Student: The target is dynein light chain from Saccharomycetales, with this sequence: MSDQVEAPTTDNASSKINPVLKSSDMPEEMKTKVYELAQSALDSSKKAVDIAASMKKEMDKTYGPTWHAIVGKSFGSFVSHESGNFIYFYVDNLAFLLFKTA

The starting minibinder is: SISVELVQGGVKDEDEWAALLDMIDRVLKFLGGKPLAFAVMKDGDEITLIIVANGVSEEKVDELIDFALDSLKELFGDDYEYSIKVENVPPENN

A model of the two together, with the target as the first chain:
């Protein structure tokens, strides 16, 4: 058969999200992790509440509690967060807000 | 250290944003202190209010829910399905 591409990361190729950062004080490595989690959550769920719940759980697991995630097309929020643990970005018209509290 | 942010997420127009801000202001004043976080989300016919509070009594939570529902109806009307979720963050040492 033809030499299959050993395109080793097919999940990179066709469904990769393009996050647009609005504001963050996270280290770059943490932002990268958040984008990976957003990709996974969007692949698994269509409802914003489920996406948010998934991302909060993974952030708690990876970086310790207590994380909060808000995902929606239209929202206003007031958040108090630990420094270095805040990110606000878009994927298409869906806004993602993640932050850690004590 | 702690930072505080007011975040506008995907709001379509000025009147919608003003209503969301008004709701935030009402909740902050009602609590008389700062919640850890507060969000009002609108998705189609659903409006969800999420409050992350720190050490608020159960009685105050009940009062907050009633107050918030009344405020939401005043600001957005009766055509929405309202959902209010209060997470009372429990330090182990309340």
């Amino acid at each position: 058969m033809s030499d299959q591409v050993e395109a080793p990361t097919t999940d990179n190729a066709s469904s990769k999200i393009n996050p647009v950062l609005k504001s963050s004080d996270m280290p770059e490595e943490m932002k990268t992790k958040v984008y990976e989690l957003a990709q996974s959550a969007l692949d698994s769920s269509k409802k914003a509440v489920d996406i948010a719940a998934s991302m909060k759980k993974e952030m708690d697991k990876t970086y310790g509690p207590t994380w909060h995630a808000i995902v929606g097309k239209s929202f206003g929020s007031f958040v108090s967060h630990e420094s270095g643990n805040f990110i606000y970005f878009y994927v298409d018209n869906l806004a993602f807000l993640l932050f850690k509290t004590a | 250290s702690i930072s505080v942010e007011l975040v506008q997420g995907g709001v379509k127009d000025e009147d919608e944003w003003a209503a969301l801000l008004d709701m935030i202001d009402r909740v902050l004043k009602f609590l008389g202190g700062k919640p850890l976080a507060f969000a009002v989300m609108k998705d189609g016919d659903e409006i969800t209010l999420i409050i992350v509070a720190n050490g608020v009594s159960e009685e105050k939570v009940d009062e907050l829910i009633d107050f918030a529902l009344d405020s939401l109806k005043e600001l957005f009307g009766d055509d929405y399905e309202y959902s209010i979720k209060v997470e009372n963050v429990p330090p182990e040492n309340n």

All structures and binding effects here come from computation, not measurement.

The binder's E5 makes a backbone hydrogen bond with the target's V79 and rests against V79 and F86. Does E5->L raise predicted binding?

Tutor: It doesn't; it lowers it, so the starting design remains the incumbent, our best so far. The mutant cannot be placed reliably on the target, so its contacts offer no explanation.

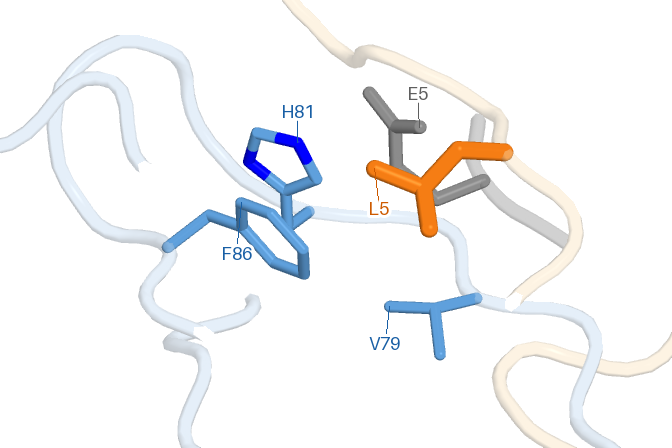
E5->L, with the old side chain gray, the new one orange, and target residues V79, H81 and F86 blue. Here and below, any dashes link polar atoms that lie close in one sampled model; the text goes by what most predictions agree on, which may be fewer bonds.

Student: The binder's I2 lies against the target's H81 and E82. Does I2->T compromise binding relative to the incumbent?

Tutor: No, it is predicted to match the incumbent, which stays. Threonine touches the target's S80 instead. Both side chains are beta-branched and suit a strand, but this position may simply be undemanding.

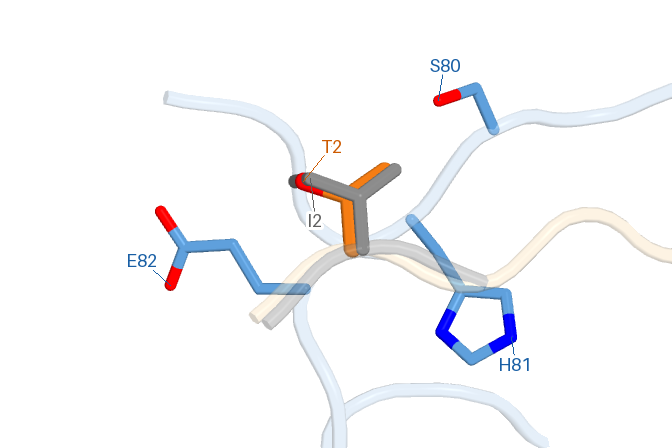
I2->T beside target residues S80, H81 and E82.

Student: The binder's F38 pairs its backbone with the target's F78, while N54 has no steady contact. How do F38->V and N54->R together affect affinity?

Tutor: Predicted affinity increases, and this mutant becomes the incumbent. V38 keeps the pairing, R54 hydrogen-bonds to the backbone of the target's A102, and the binder's S3 gains a bond to the target's S83. Valine's preference for strands or arginine's reach could help, but this mutant cannot separate them.

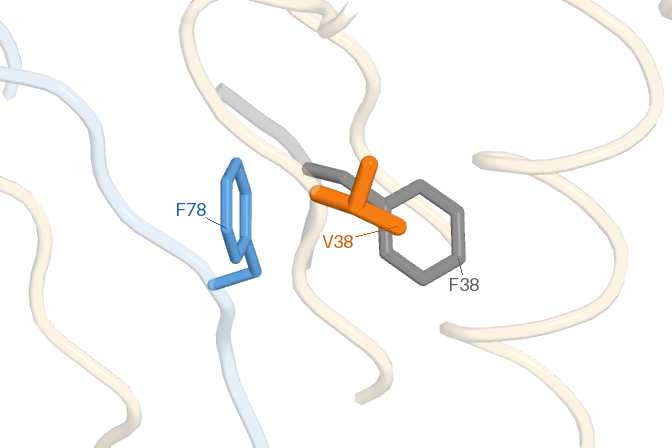
F38->V beside target residue F78.

Student: The binder's V40 shares a backbone hydrogen bond with the target's G76. Does V40->H make a better binder?

Tutor: No, a worse one in the prediction. That bond survives, but other contacts shift: the binder's I24 moves from the target's G76 to F78, and I2 loses the target's E82. Histidine may fit this strand less well than compact valine.

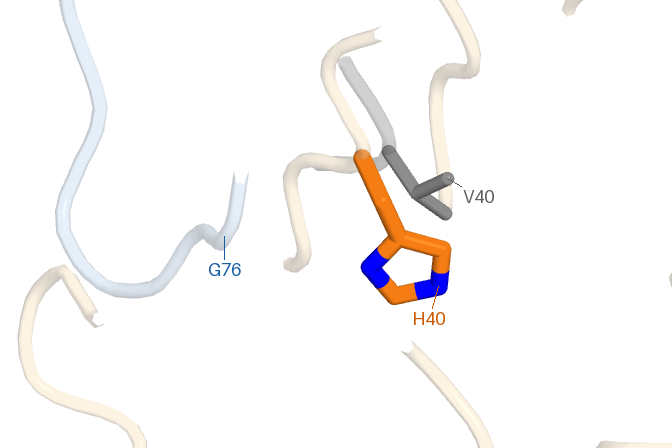
V40->H beside target residue G76.

Student: The backbone of the binder's G10 bonds to the target's Y90, and its helix residue L20 leans on the target's F75. Would G10->S with L20->R strengthen the grip?

Tutor: No, the modelled grip weakens. S10 keeps the Y90 bond and adds one to the target's K73 backbone, while R20 bonds to the target's S74. However, the binder's Q8 and G9 lose their backbone bonds to the target's Y88 and F75. The new polar contacts seem to come at the cost of strand pairing.

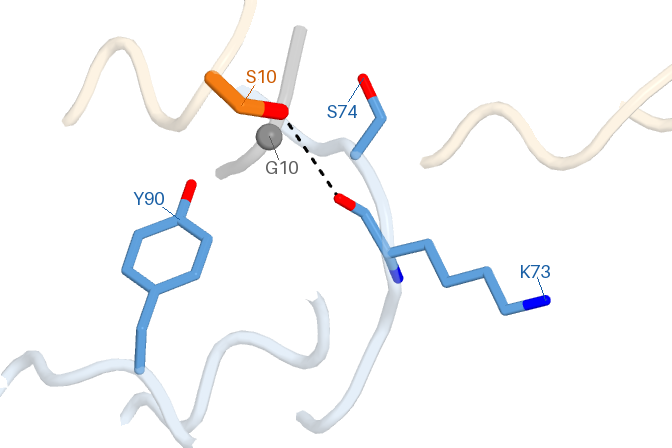
G10->S with target residues K73, S74 and Y90.

Student: The binder's S1 hydrogen-bonds to the target's S83, and E5 pairs with the target's V79 and touches F86. Say whether S1->T with E5->W raises binding.

Tutor: It doesn't; predicted binding falls. W5 keeps those contacts and adds packing and a hydrogen bond with the target's H81. T1 stays paired with S83, but the side-chain bonds to it from binder positions 1 and 3 disappear, which may outweigh anything tryptophan adds.

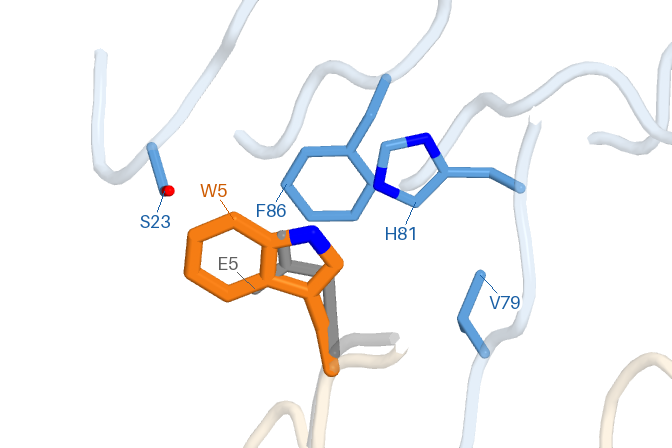
E5->W with target residues S23, V79, H81 and F86.

Student: The incumbent still has E5 against the target's V79 and F86, and its E87 only grazes the target's T66 and H68. Does E5->D with E87->W compromise binding?

Tutor: Yes, it is predicted to. D5 keeps the pairing and the F86 contact and bonds to the target's H81, while W87 merely brushes H68. Aspartate may be too short, or the tryptophan left exposed; the contacts don't settle it.

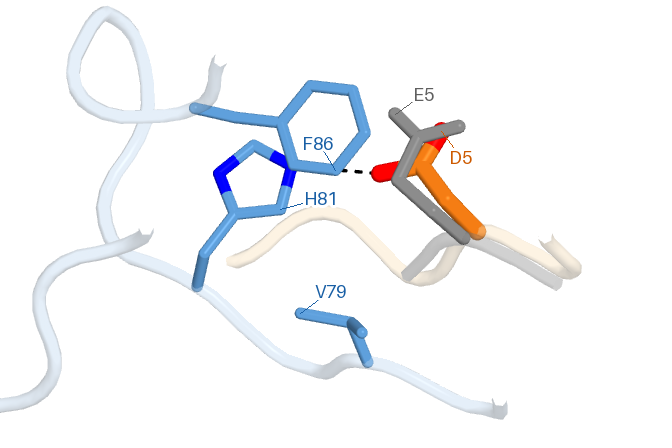
E5->D with target residues V79, H81 and F86.

Student: The binder's loop residue V11 sits against the target's S74 and F75, and its strand residue V52 against the target's H68. What do V11->I and V52->R do to affinity?

Tutor: Computed affinity drops sharply, and no reliable bound arrangement emerges. Both substitutions enlarge a packed valine, and arginine adds a charge, so crowding or buried charge is plausible. Neither can be blamed alone.

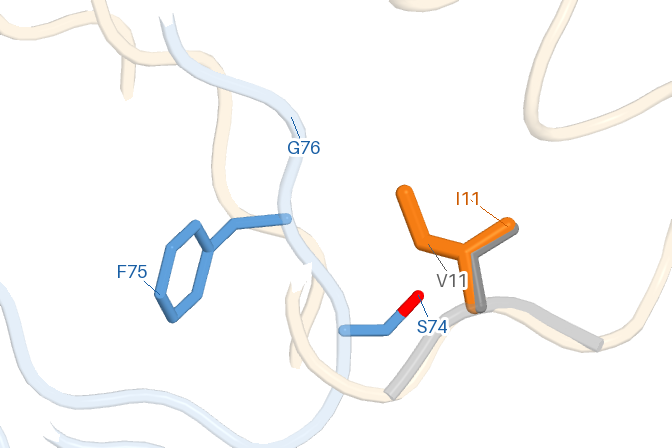
V11->I with target residues S74, F75 and G76.

Student: The binder's Q8 bonds through its backbone to the target's Y88. Does Q8->A make this a better binder?

Tutor: No, it is predicted to be worse. The bond remains, but the binder's I2 and W17 lose touch with the target's E82 and G76, respectively. A longer side chain may support the strand better, though the local contact doesn't show why.

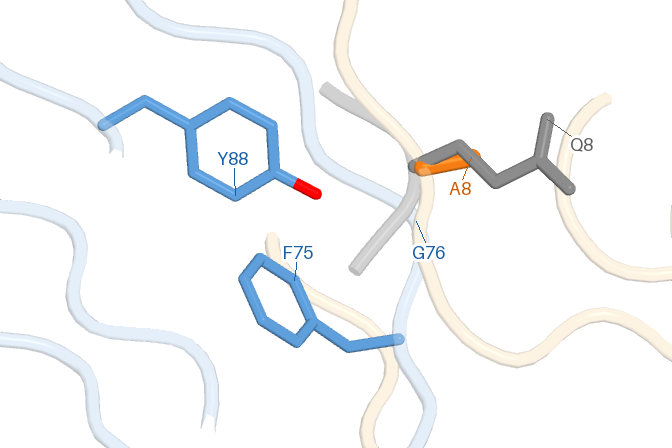
Q8->A with target residues F75, G76 and Y88.

Student: The binder's G9 pairs its backbone with the target's F75. Would G9->A strengthen the grip?

Tutor: Yes, predicted binding strengthens greatly, and this mutant becomes the incumbent. A9 keeps the pairing, and its methyl group nestles against the target's F75 and Y88. Elsewhere, the binder's E87 gains a bond to the target's H68, and A39 loses the target's I70. Alanine probably fills a small hollow by the aromatic rings while making the strand less flexible.

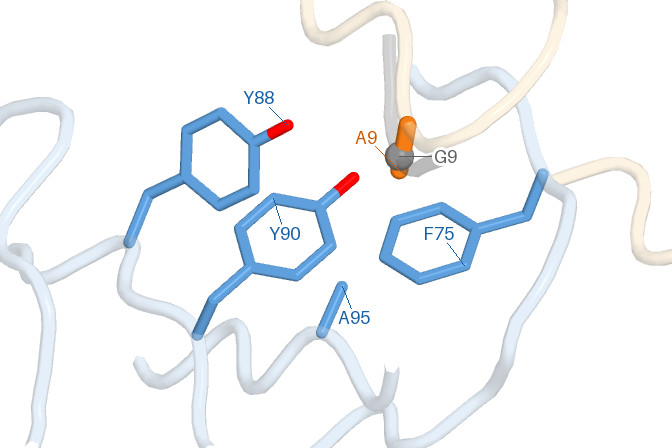
G9->A with target residues F75, Y88, Y90 and A95.

Student: The binder's L6 rests on the target's F78. Does L6->Q raise binding?

Tutor: It doesn't; computed binding is lower. Glutamine gives up F78 and only skims the target's S77, and the binder's V11 loses the target's F75. A polar amide is likely a poor replacement for leucine beside an aromatic ring.

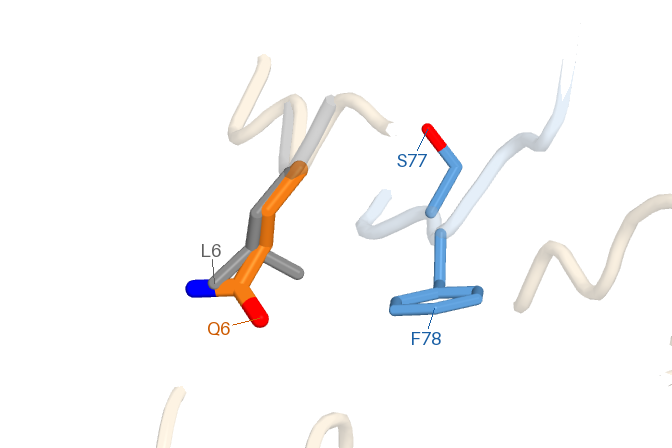
L6->Q beside target residues S77 and F78.

Student: The binder's I2 now touches just the target's H81. Does I2->K compromise binding?

Tutor: No, the prediction matches the incumbent, which keeps I2. Lysine makes only glancing contact with the target from S80 to S83. Since threonine is tolerated too, close hydrophobic packing here seems dispensable.

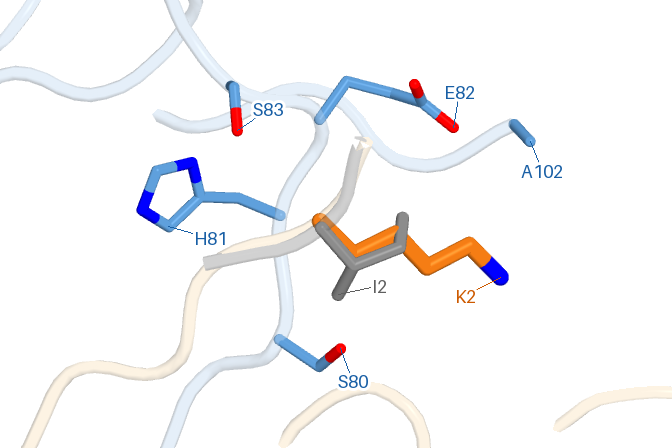
I2->K with target residues S80, H81, E82, S83 and A102.

Student: The binder's R54 bonds to the backbone of the target's A102. Evaluate the effect of the reversal, R54->N, on affinity.

Tutor: There is no discernible effect on predicted affinity, and R54 stays. Asparagine has no lasting target contact, so the A102 bond appears to be worth little. That points to F38->V as the source of the earlier gain, although the background now includes A9.

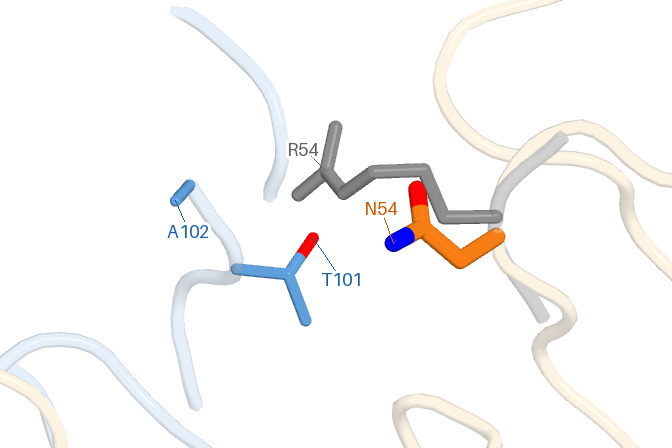
R54->N beside target residues T101 and A102.

Student: The binder's M41 lies against the target's F75, and its E87 bonds to the target's H68. Does M41->F with E87->S make a better binder?

Tutor: No, a far worse one by prediction. F41 touches the target's I70, G72 and F75, while S87 loses the H68 bond. The rigid ring may crowd a space that suits flexible methionine, or the lost bond may matter, or both.

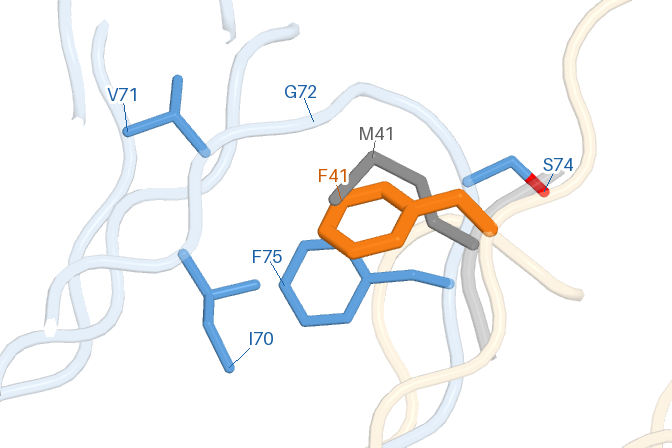
M41->F with target residues I70, G72 and F75.

Student: The binder's loop residue E92 touches the target's A102. Would E92->M tighten the grip?

Tutor: No, modelled binding stays roughly where it was, and E92 is kept. Methionine touches A102 just as glutamate does, which suggests that charge matters little at this spot.

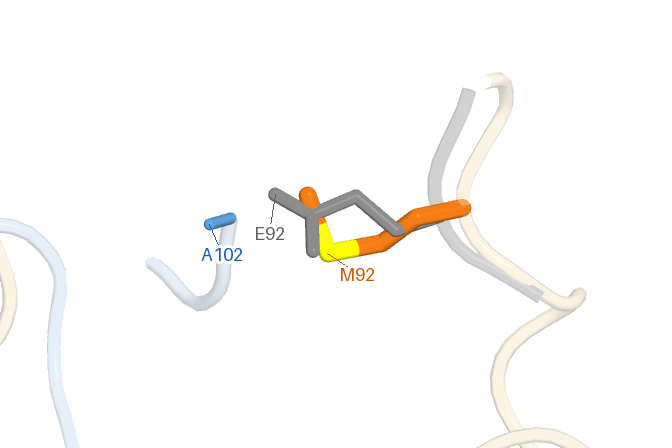
E92->M beside target residue A102.

Student: The binder's Q8 has its backbone bond to the target's Y88, and its V89 hardly reaches the target's H68. Say whether Q8->R with V89->L raises binding.

Tutor: It does in the prediction, and both substitutions enter the incumbent. R8 keeps the Y88 bond, L89 settles against the target's T66, and the binder's E5 regains packing with the target's V79. Leucine's extra reach is a plausible reason, but arginine may contribute too.

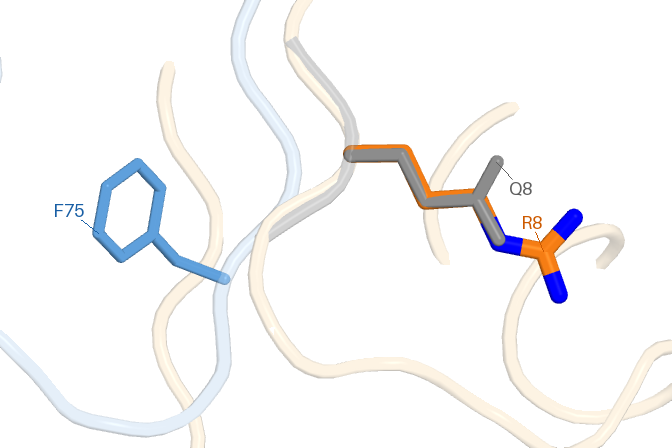
Q8->R beside target residue F75.

Student: The binder's V4 contacts the target's F78, while E5 pairs with the target's V79, touches V79 and F86, and bonds to H81. Does V4->N with E5->R compromise binding?

Tutor: No, predicted binding is about level, so the incumbent stands. N4 keeps F78 and bonds to the target's S80. R5 retains glutamate's contacts and adds a hydrogen bond to the target's S23 and a salt bridge with its D25. The cost of stripping water from these groups may cancel the gains, or one substitution may offset the other.

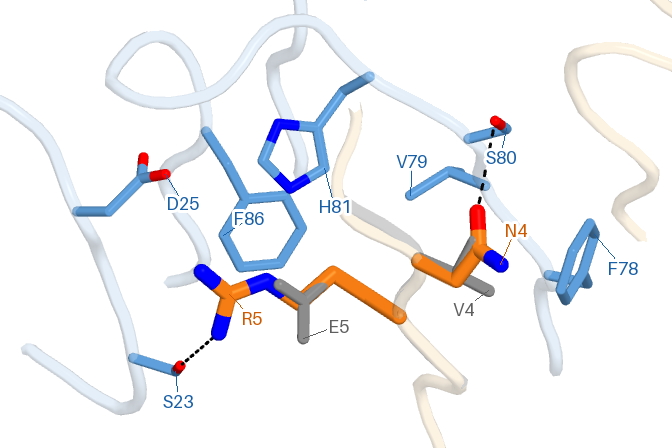
V4->N and E5->R with target residues S23, D25, F78, V79, S80, H81 and F86.

Student: Which design ranks best overall?

Tutor: The one carrying Q8->R, G9->A, F38->V, N54->R and V89->L. It is predicted to bind far better than the start, with a confidently modelled interface. Its sequence is: SISVELVRAGVKDEDEWAALLDMIDRVLKFLGGKPLAVAVMKDGDEITLIIVARGVSEEKVDELIDFALDSLKELFGDDYEYSIKVENLPPENN

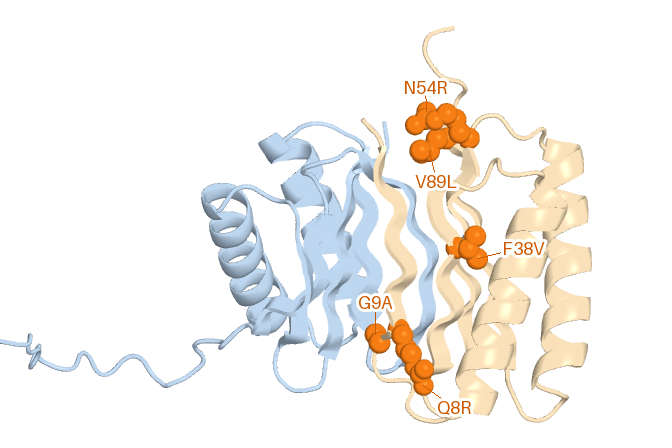
The final complex, with the target pale blue, the binder pale orange, and side chains that differ from the start as orange spheres.

Student: What does this target want from a binder?

Tutor: The predictions favor two binder strands pairing with the target's stretch from S74 to S83, one through positions 1, 3, 5, 7 and 9, the other through 36, 38, 40 and 42. Hydrophobic side chains back up that pairing. The clearest case is alanine at 9, against the target's F75 and Y88. Leucine at 6 covers the target's F78, and V7, never varied, meets the target's F86, Y88 and L97.

Valine seems to suit binder positions 38 and 40, and long polar side chains suit 5 and 8. Arginine at 8 and leucine at 89 are favored as a pair. Positions 2, 54 and 92 tolerate the substitutions tried.

The predictions argue against leucine at 5, glutamine at 6, alanine at 8 and histidine at 40. On the less certain evidence of paired substitutions, they also favor keeping the binder's S1, G10, V11, L20, M41, V52 and E87. Extra contacts alone do not ensure better predicted binding, particularly when backbone pairing is lost along the way.